# A Helical Minibinder on a DUF732 Domain

## The target and its site

The target is a DUF732 domain-containing protein from an unclassified Rhodococcus, and the sequence shown may be one domain of it. The binder is a 94-residue minibinder. Every structure and every outcome below is a computational prediction; no binding was measured.

Target sequence: MSVTTAPPLLDERGERLKEALGEAGLASGLTDGTVLAVARGLCDQVAAGVPEERILDTVRPIATYAASVSGTALSGDDAARRFVETTVGSYC

Starting design: SELDFEEIDAEFKRLSKRLPRKEWVKVVKKKLEKLKRKIKDRAKRNKVLKKLYNLIEELLRELDRWANSDDWDFFVAFFRAILRNIAEKIAENQ

The site is mostly helical. One part runs from a loop at Gly29, Leu30 and Thr31 into a helix carrying Thr34, Ala37, Val38, Gly41 and Gln45. The other is a helical stretch from Arg54 through Thr58, Pro61 and Ile62 to Tyr65 and Val69. The binder covers it with two helices. Helix 3 places Lys51, Leu52, Leu55, Glu58, Leu59 and Trp66 along the Thr58–Val69 stretch, while helix 4 places Phe74, Phe78, Ala81, Ile82, Asn85, Glu88 and Lys89 mainly along the Gly29–Gln45 stretch. The starting design is the first baseline. A design predicted to be better replaces it.

## Pro61, the Gly41 surface and the Gly29 loop

The first design combines Leu59 to Tyr on helix 3 with Phe74 to Thr on helix 4. What happens to predicted binding is that it goes down, by a large margin, and the baseline stands. Leu59 rests on target Pro61; Tyr59 still does, and adds a hydrogen bond to that residue's backbone. Phe74 lies against Gly41, Gln45 and Thr58, whereas Thr74 loses Thr58. A plausible reason is that the small threonine fills less of this surface than the aromatic ring.

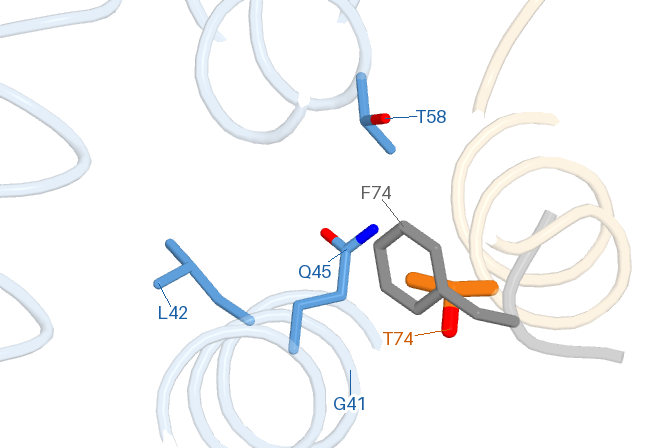
Close-up of Phe74 to Thr, with the old side chain in gray, the new one in orange and target residues Gly41, Leu42, Gln45 and Thr58 in blue. These views use one predicted model apiece and draw its polar contacts as dashes; the description keeps to bonds found in a majority of the models.

The next design pairs Ala81 to Ile with Asn85 to Ala, both on helix 4. Per the model, the pair probably impairs recognition of the target severely, so neither mutation is kept. The backbone of Ala81 hydrogen-bonds to Thr34; Ile81 instead touches Ala37. Asn85 hydrogen-bonds to Thr31, Thr34 and the backbone of Gly29 and Thr31, and Ala85 keeps only a contact with Leu30. Alanine cannot make side-chain hydrogen bonds, which may explain part of the loss.

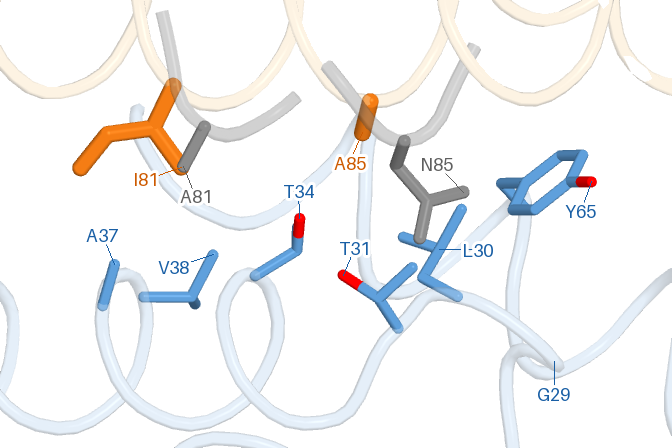
Close-up of Asn85 to Ala and Ala81 to Ile, with target residues Gly29, Leu30, Thr31, Thr34, Ala37, Val38 and Tyr65.

Now consider Leu55 to Tyr on helix 3 with Glu88 to Leu on helix 4. This binder is predicted to bind far more weakly than the baseline, which is retained. Leu55 sits among Pro61, Ile62 and Tyr65, and Glu88 lies against Thr31. The model places neither new side chain reliably, so their contacts cannot be compared. Tyrosine's extra bulk may be hard to fit where leucine sat.

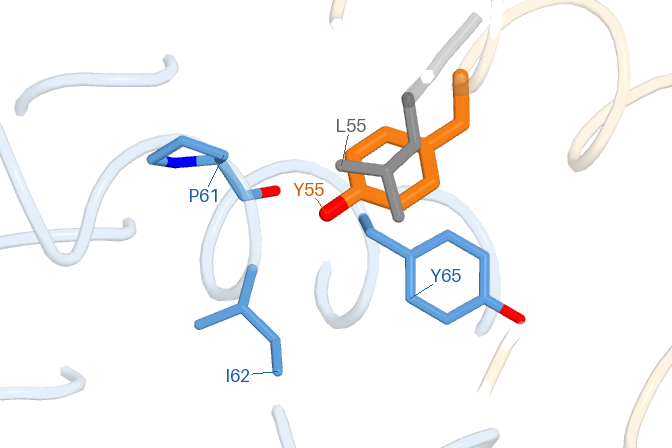
Close-up of Leu55 to Tyr, with target residues Pro61, Ile62 and Tyr65.

Another design joins Phe74 to Leu with Asn85 to Ser. What happens to binding, as modelled, is that it goes down steeply, and the baseline is unchanged. Leu74 has only marginal contact with Gly41 and Asp44. Ser85 keeps hydrogen bonds to Thr31, Thr34 and the Thr31 backbone, but loses the one to Gly29. The smaller side chains probably cover less of the target at both positions, though the pair cannot say which matters more.

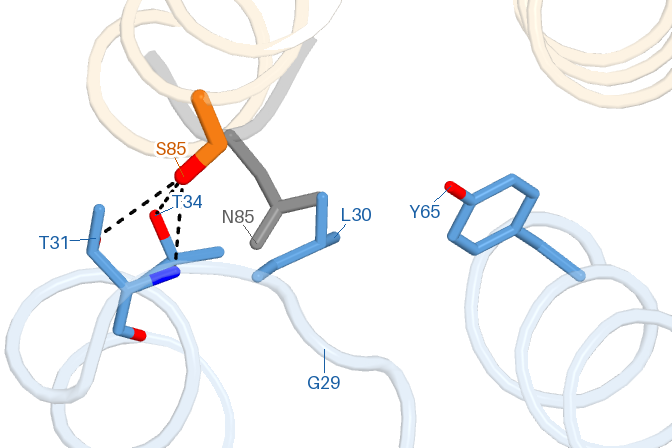
Close-up of Asn85 to Ser, with target residues Gly29, Leu30, Thr31, Thr34 and Tyr65.

## Around Asp57 and Thr58

The next mutations are Asp41 to Glu on helix 2 and Trp66 to Leu near the end of helix 3. Per the model, they probably enhance recognition of the target, and both enter the baseline. Residue 41 has no steady target contact in either form. Trp66 lies against Thr58 and Pro61; Leu66 shifts to Asp57. The listed contacts do not explain the gain, nor does the pair show which mutation brings it.

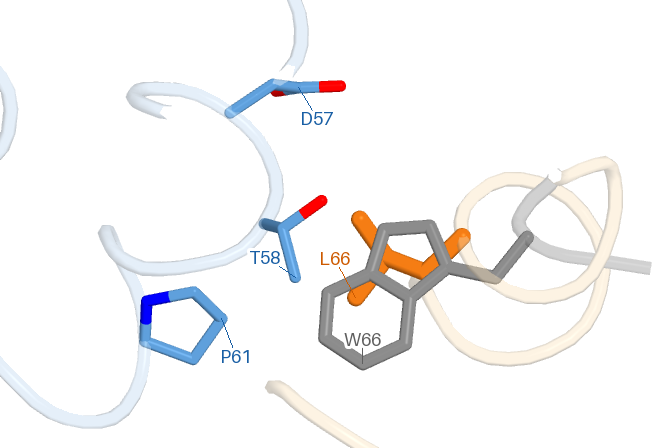
Close-up of Trp66 to Leu, with target residues Asp57, Thr58 and Pro61.

Phe74 to Asn comes next, together with Ile82 to Ala, also on helix 4. This binder is predicted to bind far more weakly than the baseline, which stays as it was. Phe74 covers Gly41, Gln45 and Thr58, and Ile82 touches Ile62. Neither replacement is placed with confidence. Both are smaller, and asparagine is polar too, so a loss of nonpolar cover is a reasonable inference.

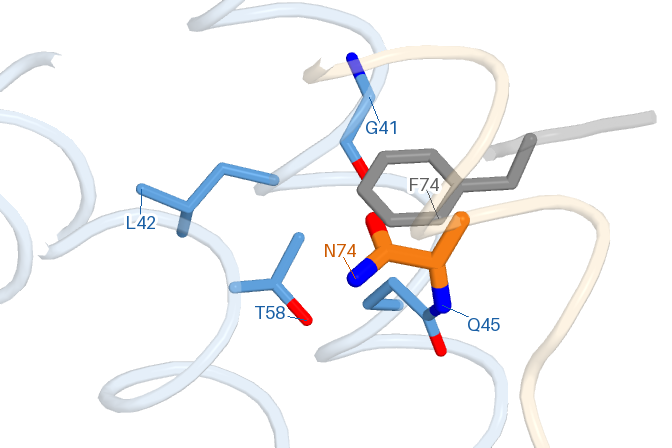
Close-up of Phe74 to Asn, with target residues Gly41, Leu42, Gln45 and Thr58.

On helix 3, Glu58 to Arg is combined with Arg65 to Lys. What happens to computed binding is that it goes down, plainly but not drastically, and the baseline is kept. Glu58 lies against Pro61, while Arg58 moves to Thr64. Lys65 retains Arg65's salt bridge with target Asp57 and is no longer noted as close to the like-charged Arg60. The charge reversal at 58 may be what hurts, but the pair does not isolate it.

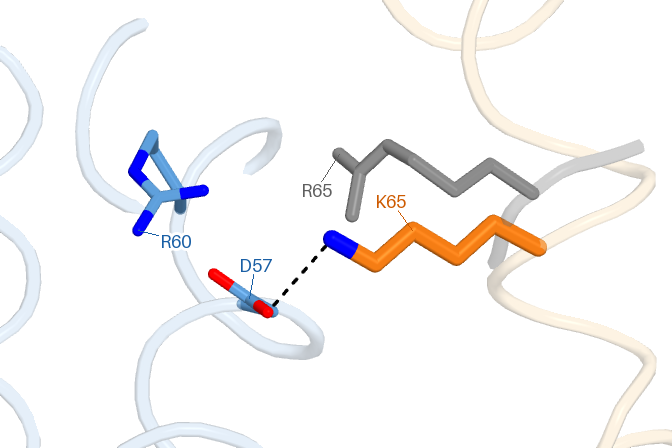
Close-up of Arg65 to Lys, with target residues Asp57 and Arg60.

## Along helix 4

Here Ala81 to Leu is paired with Glu88 to Asp. Per the model, this probably impairs recognition of the target badly, and neither mutation is adopted. The backbone of Ala81 hydrogen-bonds to Thr34, and Glu88 both touches and hydrogen-bonds to Thr31. The new side chains have no dependable placement. Leucine's added bulk may crowd a position occupied by small alanine.

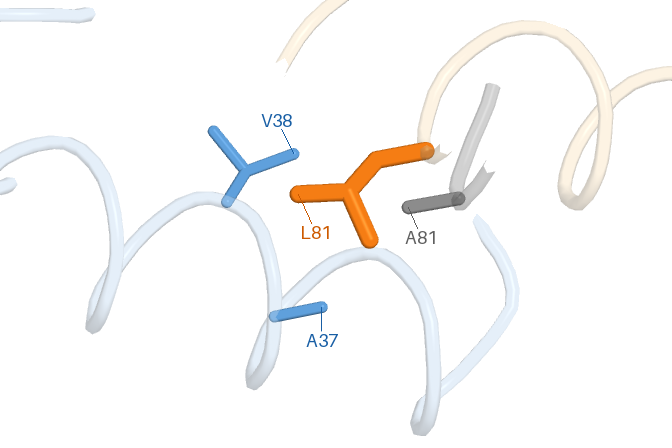
Close-up of Ala81 to Leu, with target residues Ala37 and Val38.

The following design changes two aromatic residues: Phe74 to Trp and Phe78 to Leu. This binder is predicted to bind more strongly than the baseline, and both mutations are carried forward. Trp74 keeps Gly41, Gln45 and Thr58, reaches Leu42, and hydrogen-bonds to the backbone of Ala37. Leu78 keeps Val38 but gives up Thr58 and Val59. Tryptophan's larger ring system, with its polar N–H, offers a likely reason for the gain.

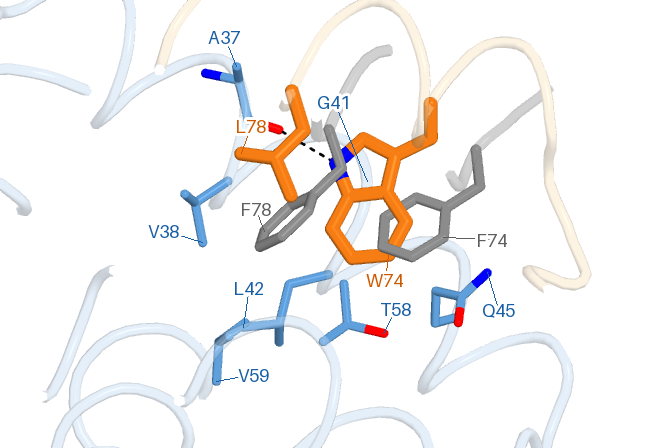
Close-up of Phe74 to Trp and Phe78 to Leu, with target residues Ala37, Val38, Gly41, Leu42, Gln45, Thr58 and Val59.

Arg65 to Lys returns, now with Asn85 to Met. What happens to binding, the model suggests, is that it stays put, so the baseline is not replaced. Lys65 again holds the salt bridge with Asp57. Met85 loses all of Asn85's hydrogen bonds, yet still covers Leu30, Thr31 and Thr34 and adds Tyr65. That broader nonpolar contact may offset the lost polar ones.

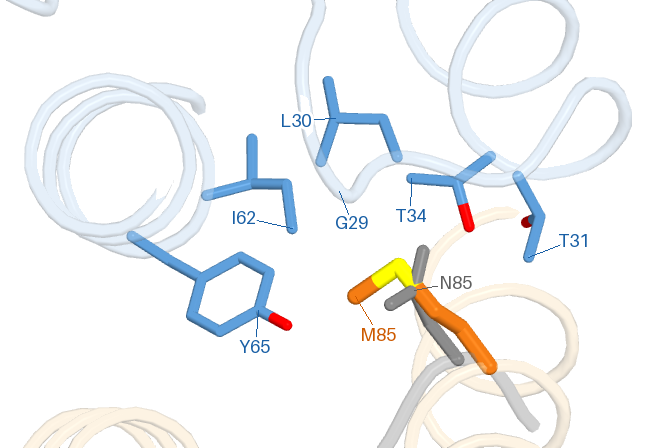
Close-up of Asn85 to Met, with target residues Gly29, Leu30, Thr31, Thr34, Ile62 and Tyr65.

## The Pro61 and Tyr65 face

Leu55 to Arg and Glu88 to Arg place two positive charges on the binder. Per the model, they probably impair recognition of the target severely, and the baseline remains. Leu55 rests on Pro61 and Tyr65, while Glu88 has only slight contact with Thr31. Neither arginine is placed reliably. A charged side chain is a poor substitute for leucine in nonpolar surroundings, which may account for some of the loss.

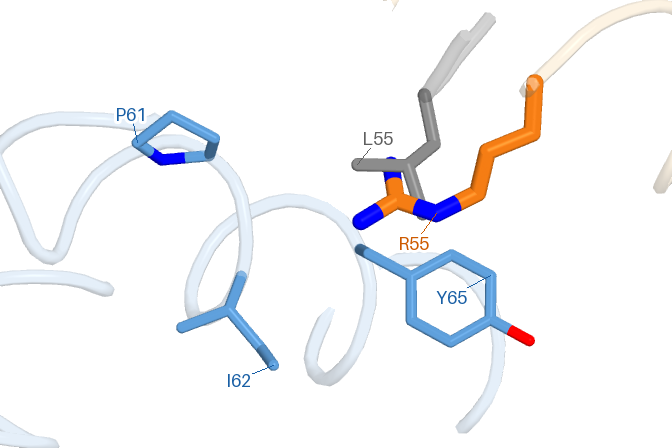
Close-up of Leu55 to Arg, with target residues Pro61, Ile62 and Tyr65.

The next pair is Leu52 to Met on helix 3 and Lys89 to Ser on helix 4. This binder is predicted to bind far more weakly than the baseline, which is held. Met52 still touches Tyr65, but Ser89 loses Lys89's contact with Gly29. Elsewhere, a salt bridge between binder Asp70 and target Arg54 disappears. The shorter serine may simply not reach the target, although that seems a small change for so large a drop.

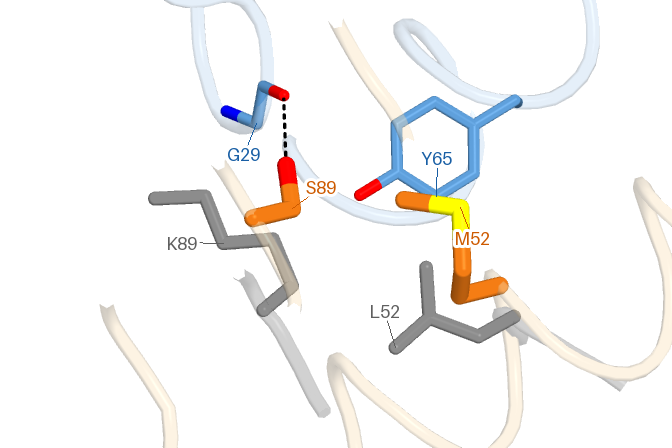
Close-up of Lys89 to Ser and Leu52 to Met, with target residues Gly29 and Tyr65.

Leu59 to Phe is then joined to Arg65 to Lys. What happens to predicted binding is that it goes down sharply, and the baseline is unaltered. Phe59 still lies against Pro61, while Lys65 this time has no steady target contact, so the salt bridge with Asp57 is gone. That lost charge pairing may contribute, but the contacts do not fully explain the size of the drop.

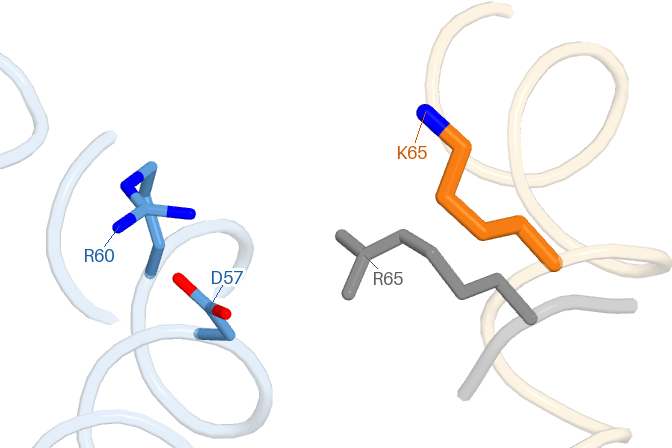
Close-up of Arg65 to Lys, with target residues Asp57 and Arg60.

## The turn between helices 3 and 4

Arg65 to Lys appears once more, with Ser69 to Gln in the loop. Per the model, the pair probably enhances recognition of the target, and both mutations join the baseline. Ser69 has no steady contact, whereas Gln69 hydrogen-bonds to target Gln45 and Thr58. The salt bridges to Asp57 and Arg54 are lost, and Leu66 moves from Asp57 to Thr58. The longer, polar glutamine's new hydrogen bonds are the likeliest compensation.

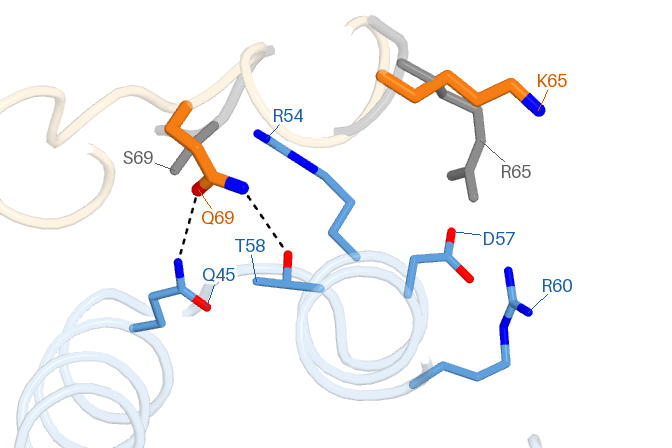
Close-up of Arg65 to Lys and Ser69 to Gln, with target residues Gln45, Arg54, Asp57, Thr58 and Arg60.

## From Tyr65 to Gly29

Leu55 to Phe is tested alongside Asn85 to Gln. This binder is predicted to bind about as strongly as the baseline, which stays in place. Phe55 keeps Pro61 and Tyr65 and adds Ile62. Gln85 preserves Asn85's hydrogen bonds but drops its packing against Thr34. Both replacements keep the general character of the originals, nonpolar at 55 and amide at 85, which fits the neutral result.

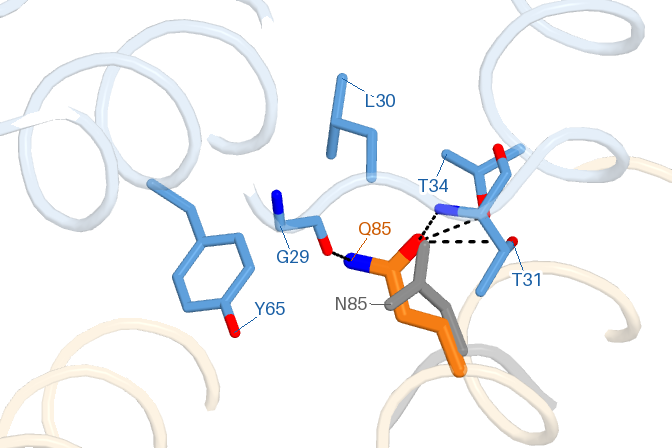
Close-up of Asn85 to Gln, with target residues Gly29, Leu30, Thr31, Thr34 and Tyr65.

Lys51 to Ser, near the start of helix 3, accompanies Lys89 to Tyr on helix 4. What happens to modelled binding is that it goes down heavily, and neither mutation is retained. Lys51 spans Tyr65, Ser68 and Val69; Ser51 keeps Tyr65, hydrogen-bonds to Ser68 and loses Val69. Tyr89 still touches Gly29. Serine's smaller reach may matter, but these modest changes do not account for the full loss.

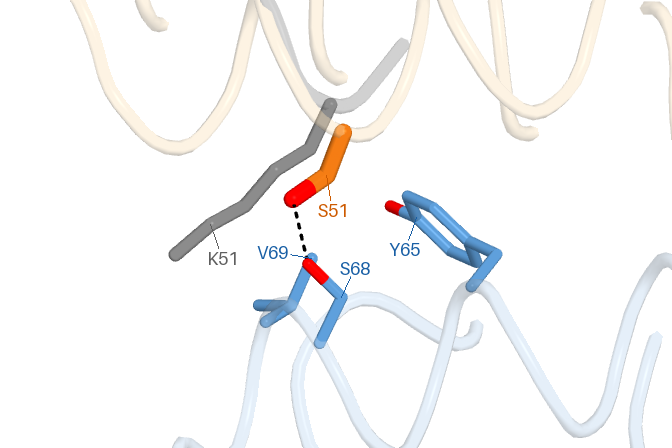
Close-up of Lys51 to Ser, with target residues Tyr65, Ser68 and Val69.

Lys51 to Pro is paired with Ile82 to Leu. Per the model, this probably leaves recognition of the target intact, and the baseline carries on. Pro51 holds the same three neighbors as Lys51, and Leu82 rests on Ile62, where Ile82 has only slight contact. Proline often disturbs helices, but the preserved contacts are consistent with its being tolerated here.

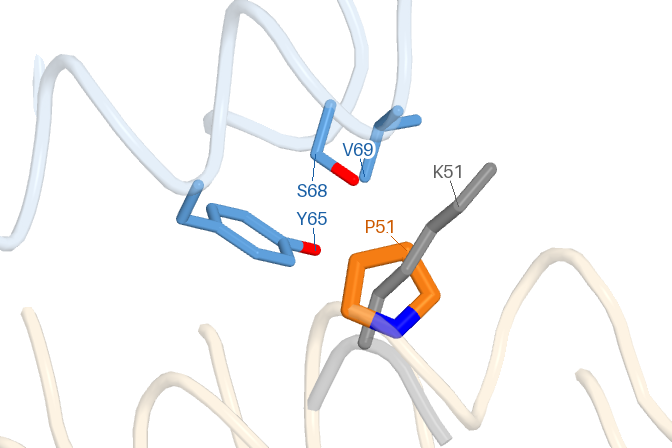
Close-up of Lys51 to Pro, with target residues Tyr65, Ser68 and Val69.

Leu59 to His comes with Glu88 to Asp. This binder is predicted to bind about as strongly as the baseline, so no replacement is made. His59 keeps Pro61 and adds Ile62, while Asp88 retains the same slight contact with Thr31 as Glu88. Little is lost at either position, in line with the unchanged prediction.

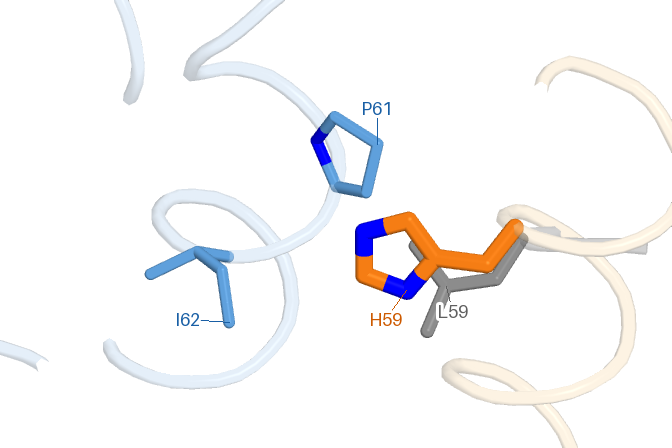
Close-up of Leu59 to His, with target residues Pro61 and Ile62.

## The assembled interface

The best design overall is the one that gained Lys65 and Gln69. It also carries Glu41, Leu66, Trp74 and Leu78, and is predicted to bind far better than the starting design.

Final design: SELDFEEIDAEFKRLSKRLPRKEWVKVVKKKLEKLKRKIKERAKRNKVLKKLYNLIEELLRELDKLANQDDWDWFVALFRAILRNIAEKIAENQ

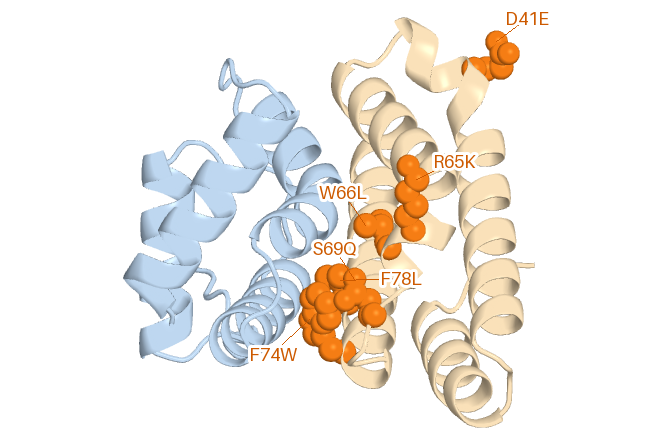
The whole final complex, with the target in pale blue, the binder in pale orange and the side chains that differ from the start as orange spheres.

## What this target wants from a binder

The predictions favor a broad aromatic side chain at position 74, against target Gly41, Gln45 and Thr58. Trp appears in an improved pair, while Thr, Leu and Asn all appear in pairs with large losses. At 55, facing Pro61 and Tyr65, they favor a nonpolar side chain: Leu and Phe hold up, whereas Tyr and Arg come with steep drops. At 59, Leu and His are tolerated beside Pro61, but Phe and Tyr occur only in losing pairs.

Position 85 should fill the space near Leu30 and Thr31. Asn, Gln and Met serve about equally well in their pairings, so hydrogen bonds seem helpful but not strictly required; the smaller Ala and Ser are best avoided. Position 81 favors small Ala, since Ile and Leu both accompany large losses. Lys89 is worth keeping near Gly29, with the caution that Ser and Tyr were tried only alongside other mutations.

In the loop, Gln69 is a promising polar partner for Gln45 and Thr58. Lys65 is acceptable in some combinations, but its own effect is never isolated. Because every design changes two positions, these lessons are preferences to test singly, not settled rules.